# Shaping an antibody against the CBM20 domain of glucoamylase P

A tyrosine on a loop of the target, surrounded by side chains from both antibody chains, is the most distinctive residue of this site. The target is the CBM20 domain of glucoamylase P from Amorphotheca resinae, and the binder is an antibody Fv. All structures and changes in binding described here are predicted, not measured.

Target sequence: VTSSCQVSITFNINATTYYGENLYVIGNSSDLGAWNIADAYPLSASAYTQDRPLWSAAIPLNAGEVISYQYVRQEDCDQPYIYETVNRTLTVPACGGAAVTTDDAWMG

Starting Fv: VH: EVQLVQSGAEVKKPGASVKVSCKASGYTFTDYPIHWVRQAPGQGLEWIGYIDPEDGRTTYRRKFQGRVTMTADTSTSTVYMELSSLRSEDTAVYYCARKLYIFEPSGFSYWGQGTLVTVSS VL: DVQVTQSPSSLSASVGDRVTITCRSSQSFLPKKAPDYLSWYLHKPGKAPQLLIYEASKRASGVPDRFSGSGSGTDFTLTISSLQPEDFATYYCQQQDGSRATFGQGTKVEIK

Numbering is sequential along each chain. Antibody residues are marked heavy or light, and unmarked residues belong to the target.

At the start, that tyrosine, Y19, lies against heavy P33, H35, Y50, K99 and F103 and against light S99. Nearby, CDR-L3 meets the acidic loop running from E75 to D78, while CDR-L1 covers the stretch from A38 to P42. Each candidate is made from, and compared with, the best design so far, called the template.

## The surroundings of Y19

When heavy I102→M is introduced into the starting design, predicted binding improves slightly. The isoleucine in CDR-H3 only grazes Y19, whereas methionine lies along Y48, T49 and Q50. Its longer reach probably outweighs losses elsewhere, which include the hydrogen bond from light Y37 to N22. This candidate becomes the template.

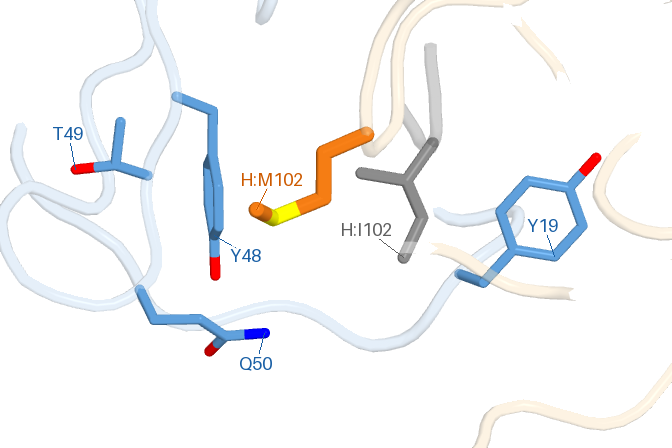
Heavy I102→M, with the old side chain in gray, the new one in orange, and target Y19, Y48, T49 and Q50 in blue. Here and below, any dashes link polar atoms that lie close in one sampled model; the text goes by what most predictions agree on, which may be fewer bonds.

The heavy P33→L/H35→L candidate, set against the template, is predicted to be a far weaker binder. Both original CDR-H1 residues rest against Y19, and the histidine also hydrogen-bonds to it, which leucine's side chain cannot do. The edited antibody cannot be placed reliably on the target, and neither edit can be blamed alone. Both are dropped.

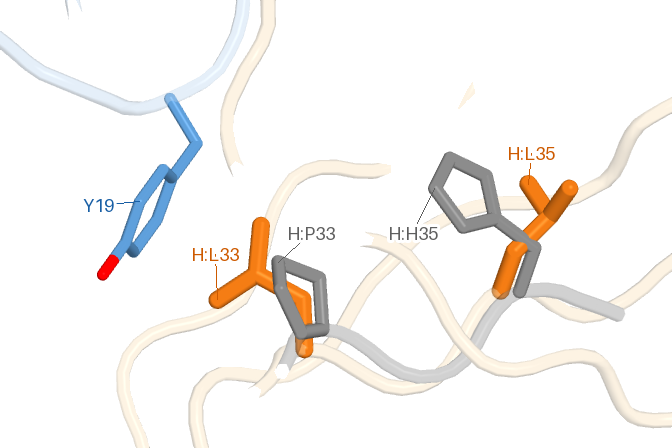
Heavy P33→L/H35→L beside target Y19, with the old binder laid onto the new pose.

Predicted affinity for light S99→Q is severely compromised. The serine in CDR-L3 touches Y19 while its backbone hydrogen-bonds to D76. With glutamine, no dependable binding arrangement emerges, so crowding by the larger side chain is only a plausible explanation. The template keeps serine.

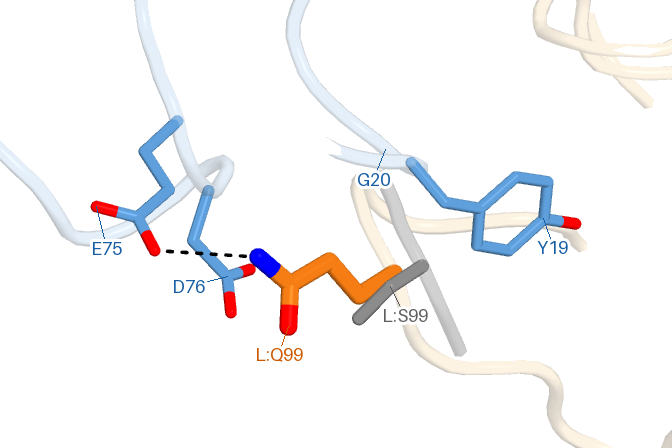
Light S99→Q with target Y19, G20, E75 and D76.

## CDR-H3 and the light-chain loops

When heavy F103→I/light K32→R is introduced, modelled binding improves slightly. The phenylalanine lies against Y18, Y19 and Y48, while the smaller isoleucine settles among A45, Y48 and W55. On the light chain, arginine repeats lysine's backbone hydrogen bond with A38 and its salt bridge with D39. Elsewhere, heavy K99 gains packing on Y19, and salt bridges to E75 and D76 disappear. The gain cannot be assigned to either edit, and both are carried forward.

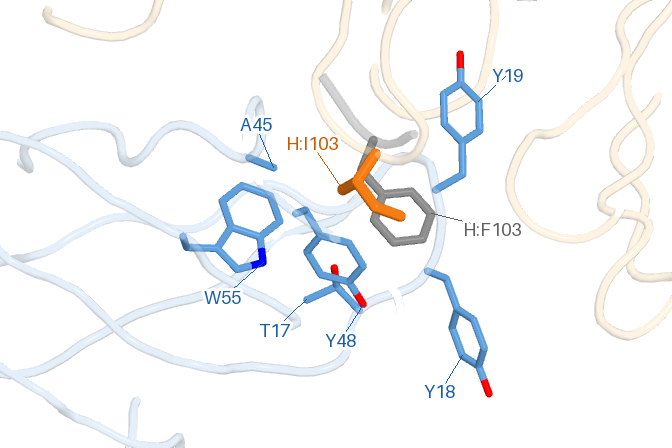
Heavy F103→I with target T17, Y18, Y19, A45, Y48 and W55.

The light S99→Q candidate, made again on this new template, is predicted to be a weaker binder, though with some doubt. Glutamine lies against D76 and hydrogen-bonds to it through its own backbone, but gives up serine's contact with Y19. The exchange suggests that a small residue fits better beside the tyrosine. Serine stays.

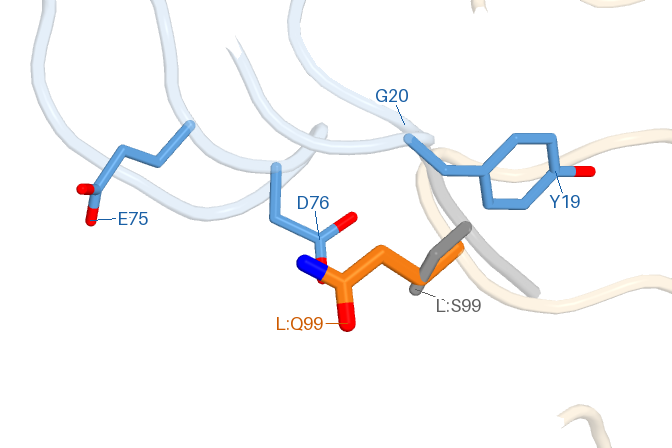
Light S99→Q among target Y19, G20, E75 and D76.

Computed affinity for heavy Y101→Q is compromised. Tyrosine and glutamine both touch S46, so the local contact does not explain the decline. Further off, some polar contacts form, but heavy K99 loses its packing on Y19 and light K33 its hydrogen bond to the D39 backbone. The aromatic ring may help to hold CDR-H3 in shape, and it is retained.

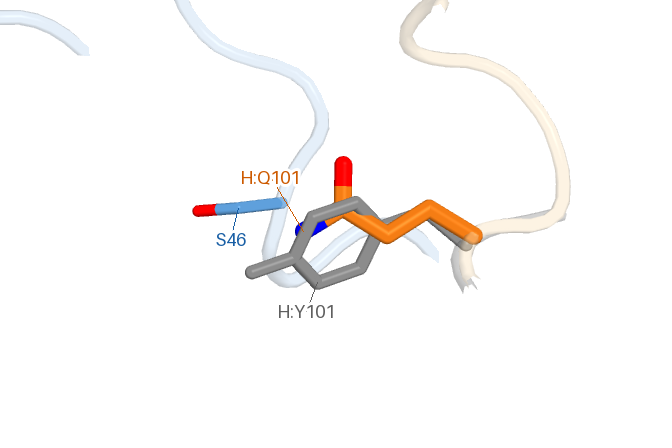
Heavy Y101→Q next to target S46.

When light G98→M enters the template, predicted binding improves. Glycine, having no side chain, scarcely reaches G20 and D76. Methionine spreads across G20, Q74, E75 and D76, apparently filling space left vacant between CDR-L3 and the target. The edit is kept.

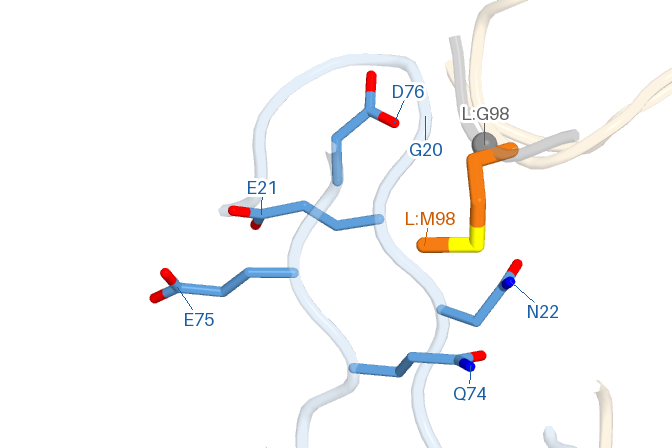
Light G98→M with target G20, E21, N22, Q74, E75 and D76.

The heavy I103→K candidate is modelled as a slightly stronger binder than the template. Isoleucine touches Y19, A45, Y48 and W55. Lysine keeps only the packing on Y48 but adds a hydrogen bond to the T17 backbone, a combination suited to a hydrocarbon stem with an amino tip. That bond may offset the lost packing, as well as the loss of contact between heavy K99 and Y19. Lysine joins the template.

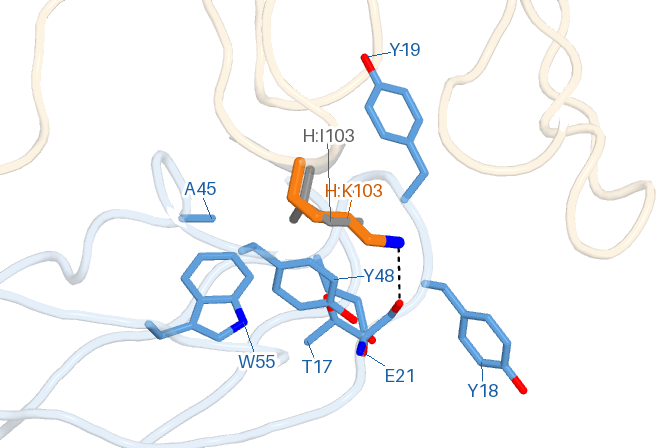
Heavy I103→K with target T17, Y18, Y19, E21, A45, Y48 and W55.

## The light chain and the acidic loops

Predicted affinity for light M98→K is probably compromised. In the current template, methionine rests on G20 and N22. Lysine instead runs along Q74 to C77, hydrogen-bonding to Q74 and the E75 backbone. Although the loop is acidic, no salt bridge forms, and these bonds may not repay the cost of drawing a charge out of water. Methionine remains.

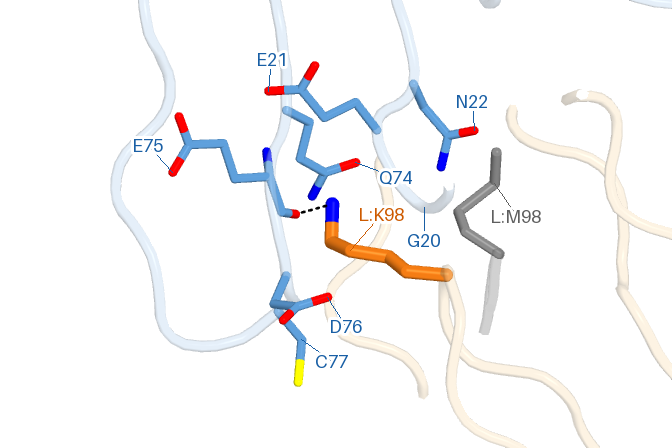
Light M98→K with target G20 to N22 and Q74 to C77.

When light K33→R/S99→M is introduced, computed binding is greatly weakened. Arginine preserves lysine's contacts with Y41 and the D39 backbone, and adds packing on D39 and P42 and a hydrogen bond to the S30 backbone. Methionine leans on D76, forfeiting serine's hydrogen bond to that residue and its contact with Y19. The earlier glutamine results cast suspicion on the loss of serine, but this pair does not separate the causes. Neither edit is kept.

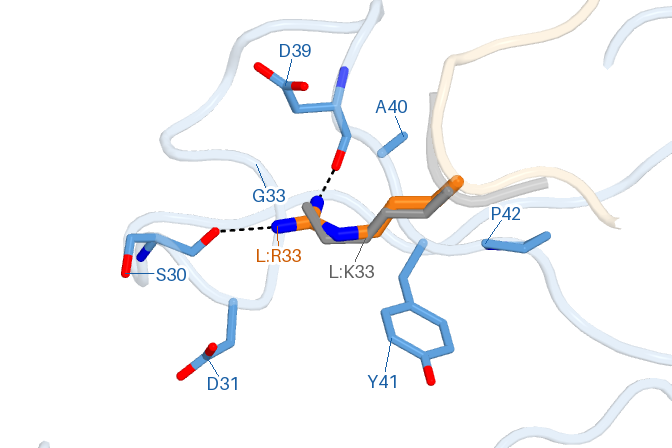
Light K33→R with target S30, D31, G33 and D39 to P42.

The light F29→R candidate is expected to bind slightly more strongly than the template. Phenylalanine lies against C77 and D78, whereas arginine forms a salt bridge with D78. A positive side chain plausibly suits this acidic edge, although hydrogen bonds gained from heavy E54 to Q50 and from heavy K99 to Y19 may also contribute. This candidate becomes the template.

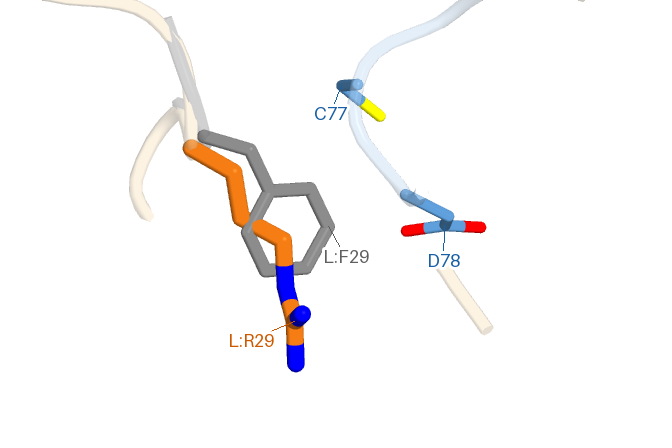
Light F29→R beside target C77 and D78.

## Polar contacts from both chains

Predicted affinity for heavy R57→K is essentially unaltered. Both side chains form a salt bridge from CDR-H2 to E75, and lysine trades arginine's packing on Y18 for a hydrogen bond to the Y19 backbone. The shared charge may be what matters most here. The template keeps arginine.

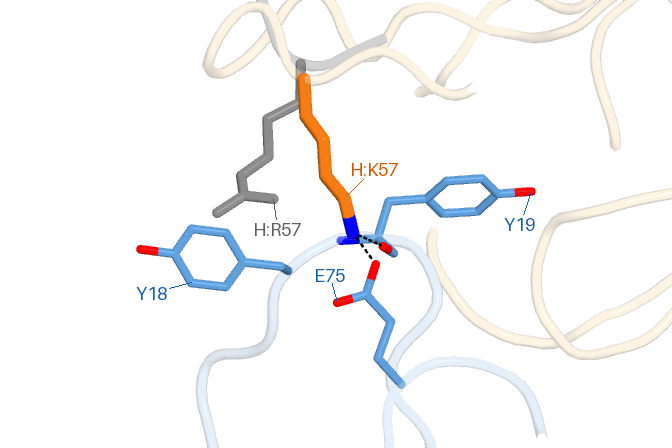
Heavy R57→K with target Y18, Y19 and E75.

When heavy D31→Q is introduced, modelled binding is left about the same. Aspartate only brushes Q50, while the longer glutamine lies against it and makes a hydrogen bond. Such a bond may be worth little more than the bonds to water it replaces, and light R29 also loses its salt bridge to D78. The edit is not adopted.

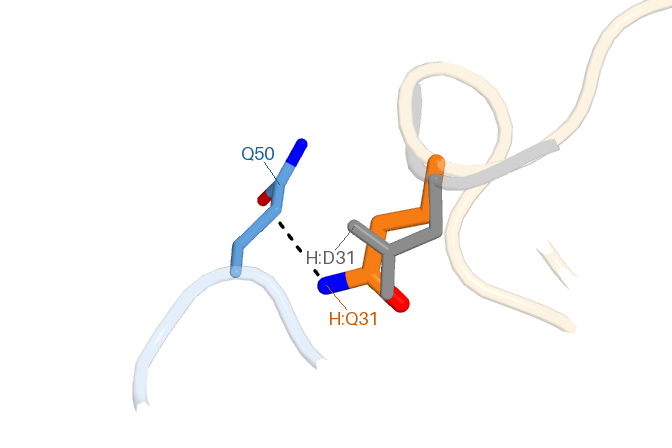
Heavy D31→Q next to target Q50.

The light R32→K candidate, which restores the original residue, is predicted to bind about as well as the template. The salt bridge with D39 survives, although the backbone hydrogen bond with A38 and some neighbouring proline contacts are lost. Either positive side chain appears to serve, and arginine stays.

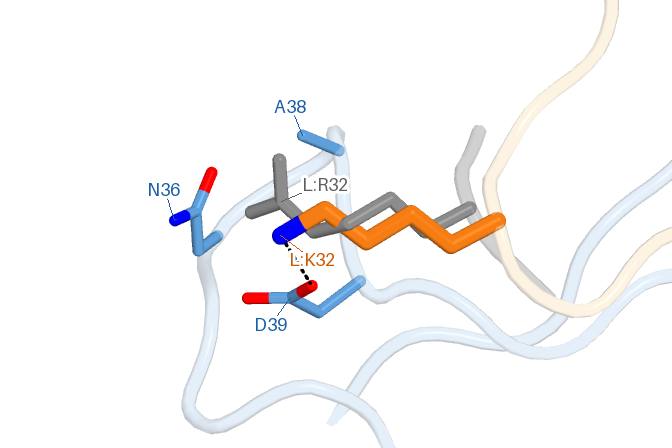
Light R32→K with target N36, A38 and D39.

Computed affinity for heavy K99→A is largely unaltered. Lysine hydrogen-bonds to Y19, and alanine makes no lasting contact with the target. Meanwhile, heavy E104 gains hydrogen bonds to S44 and the S46 backbone, which may compensate. Not every contact with Y19 seems essential, but without a gain the template stands.

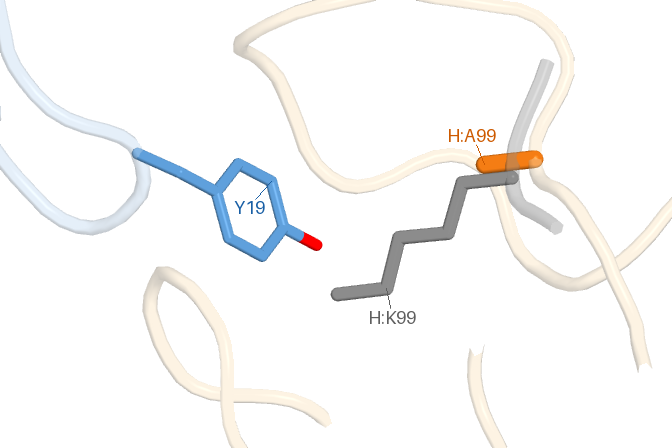
Heavy K99→A beside target Y19.

## CDR-L1 near P42 and C77

When light P35→I is introduced, predicted binding is weakened. Both residues rest on P42, but contacts shift elsewhere: some form, while heavy R57 loses its salt bridge to E75 and heavy K99 its hydrogen bond to Y19. Proline restricts the backbone, so its value may lie in shaping the loop. It is retained.

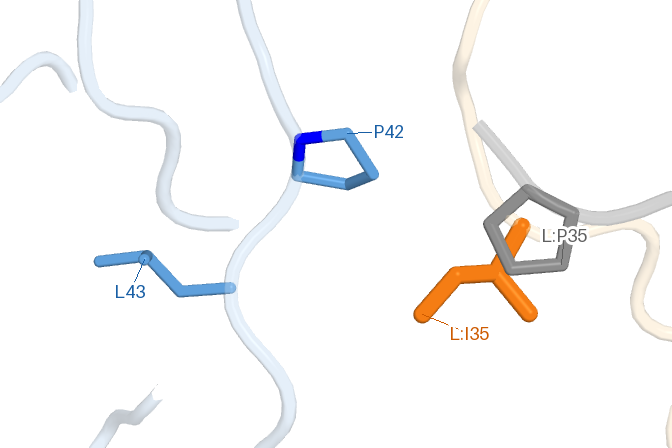
Light P35→I with target P42 and L43.

The light R29→L/K33→R candidate is modelled as a slightly weaker binder than the template. Leucine exchanges the D78 salt bridge for packing on C77. The new arginine keeps lysine's contacts with D39, Y41 and P42 and adds hydrogen bonds to the backbone of target S30 and D31. Neither edit is isolated, but the added bonds bring no net benefit, and both edits are dropped.

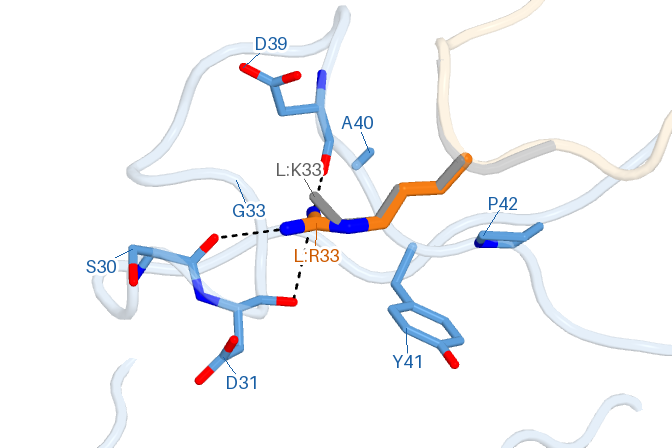
Light K33→R among target S30, D31, G33 and D39 to P42.

## The whole interface

The best design is the template established by light F29→R. Relative to the start it carries heavy I102→M/F103→K and light F29→R/K32→R/G98→M. Although most steps are slight, together they give far better predicted binding, with a confidently modelled interface.

Final Fv: VH: EVQLVQSGAEVKKPGASVKVSCKASGYTFTDYPIHWVRQAPGQGLEWIGYIDPEDGRTTYRRKFQGRVTMTADTSTSTVYMELSSLRSEDTAVYYCARKLYMKEPSGFSYWGQGTLVTVSS VL: DVQVTQSPSSLSASVGDRVTITCRSSQSRLPRKAPDYLSWYLHKPGKAPQLLIYEASKRASGVPDRFSGSGSGTDFTLTISSLQPEDFATYYCQQQDMSRATFGQGTKVEIK

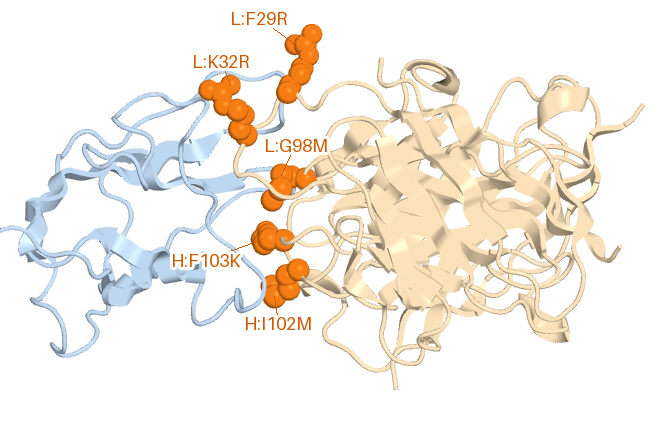
The final complex, with the target in pale blue, the binder in pale orange, and side chains that differ from the start as orange spheres.

The predictions favor a binder that cradles Y19 with heavy P33, H35 and Y50 and the small light S99. Beside that cradle, they favor long, flexible side chains: methionine at light 98 near G20 and N22, methionine at heavy 102 along Y48 to Q50, and lysine at heavy 103, which reaches both Y48 and the T17 backbone.

Positive residues suit the acidic rim. Arginine or lysine serves at heavy 57 opposite E75 and at light 32 opposite D39. Arginine is slightly preferred at light 29, although its salt bridge to D78 comes and goes among equivalent candidates.

The predictions argue against enlarging light S99, replacing heavy P33 and H35 together with leucine, or putting glutamine at heavy 101, isoleucine at light 35 and, less certainly, lysine at light 98. On this target, extra hydrogen bonds alone are a poor guide to better predicted binding.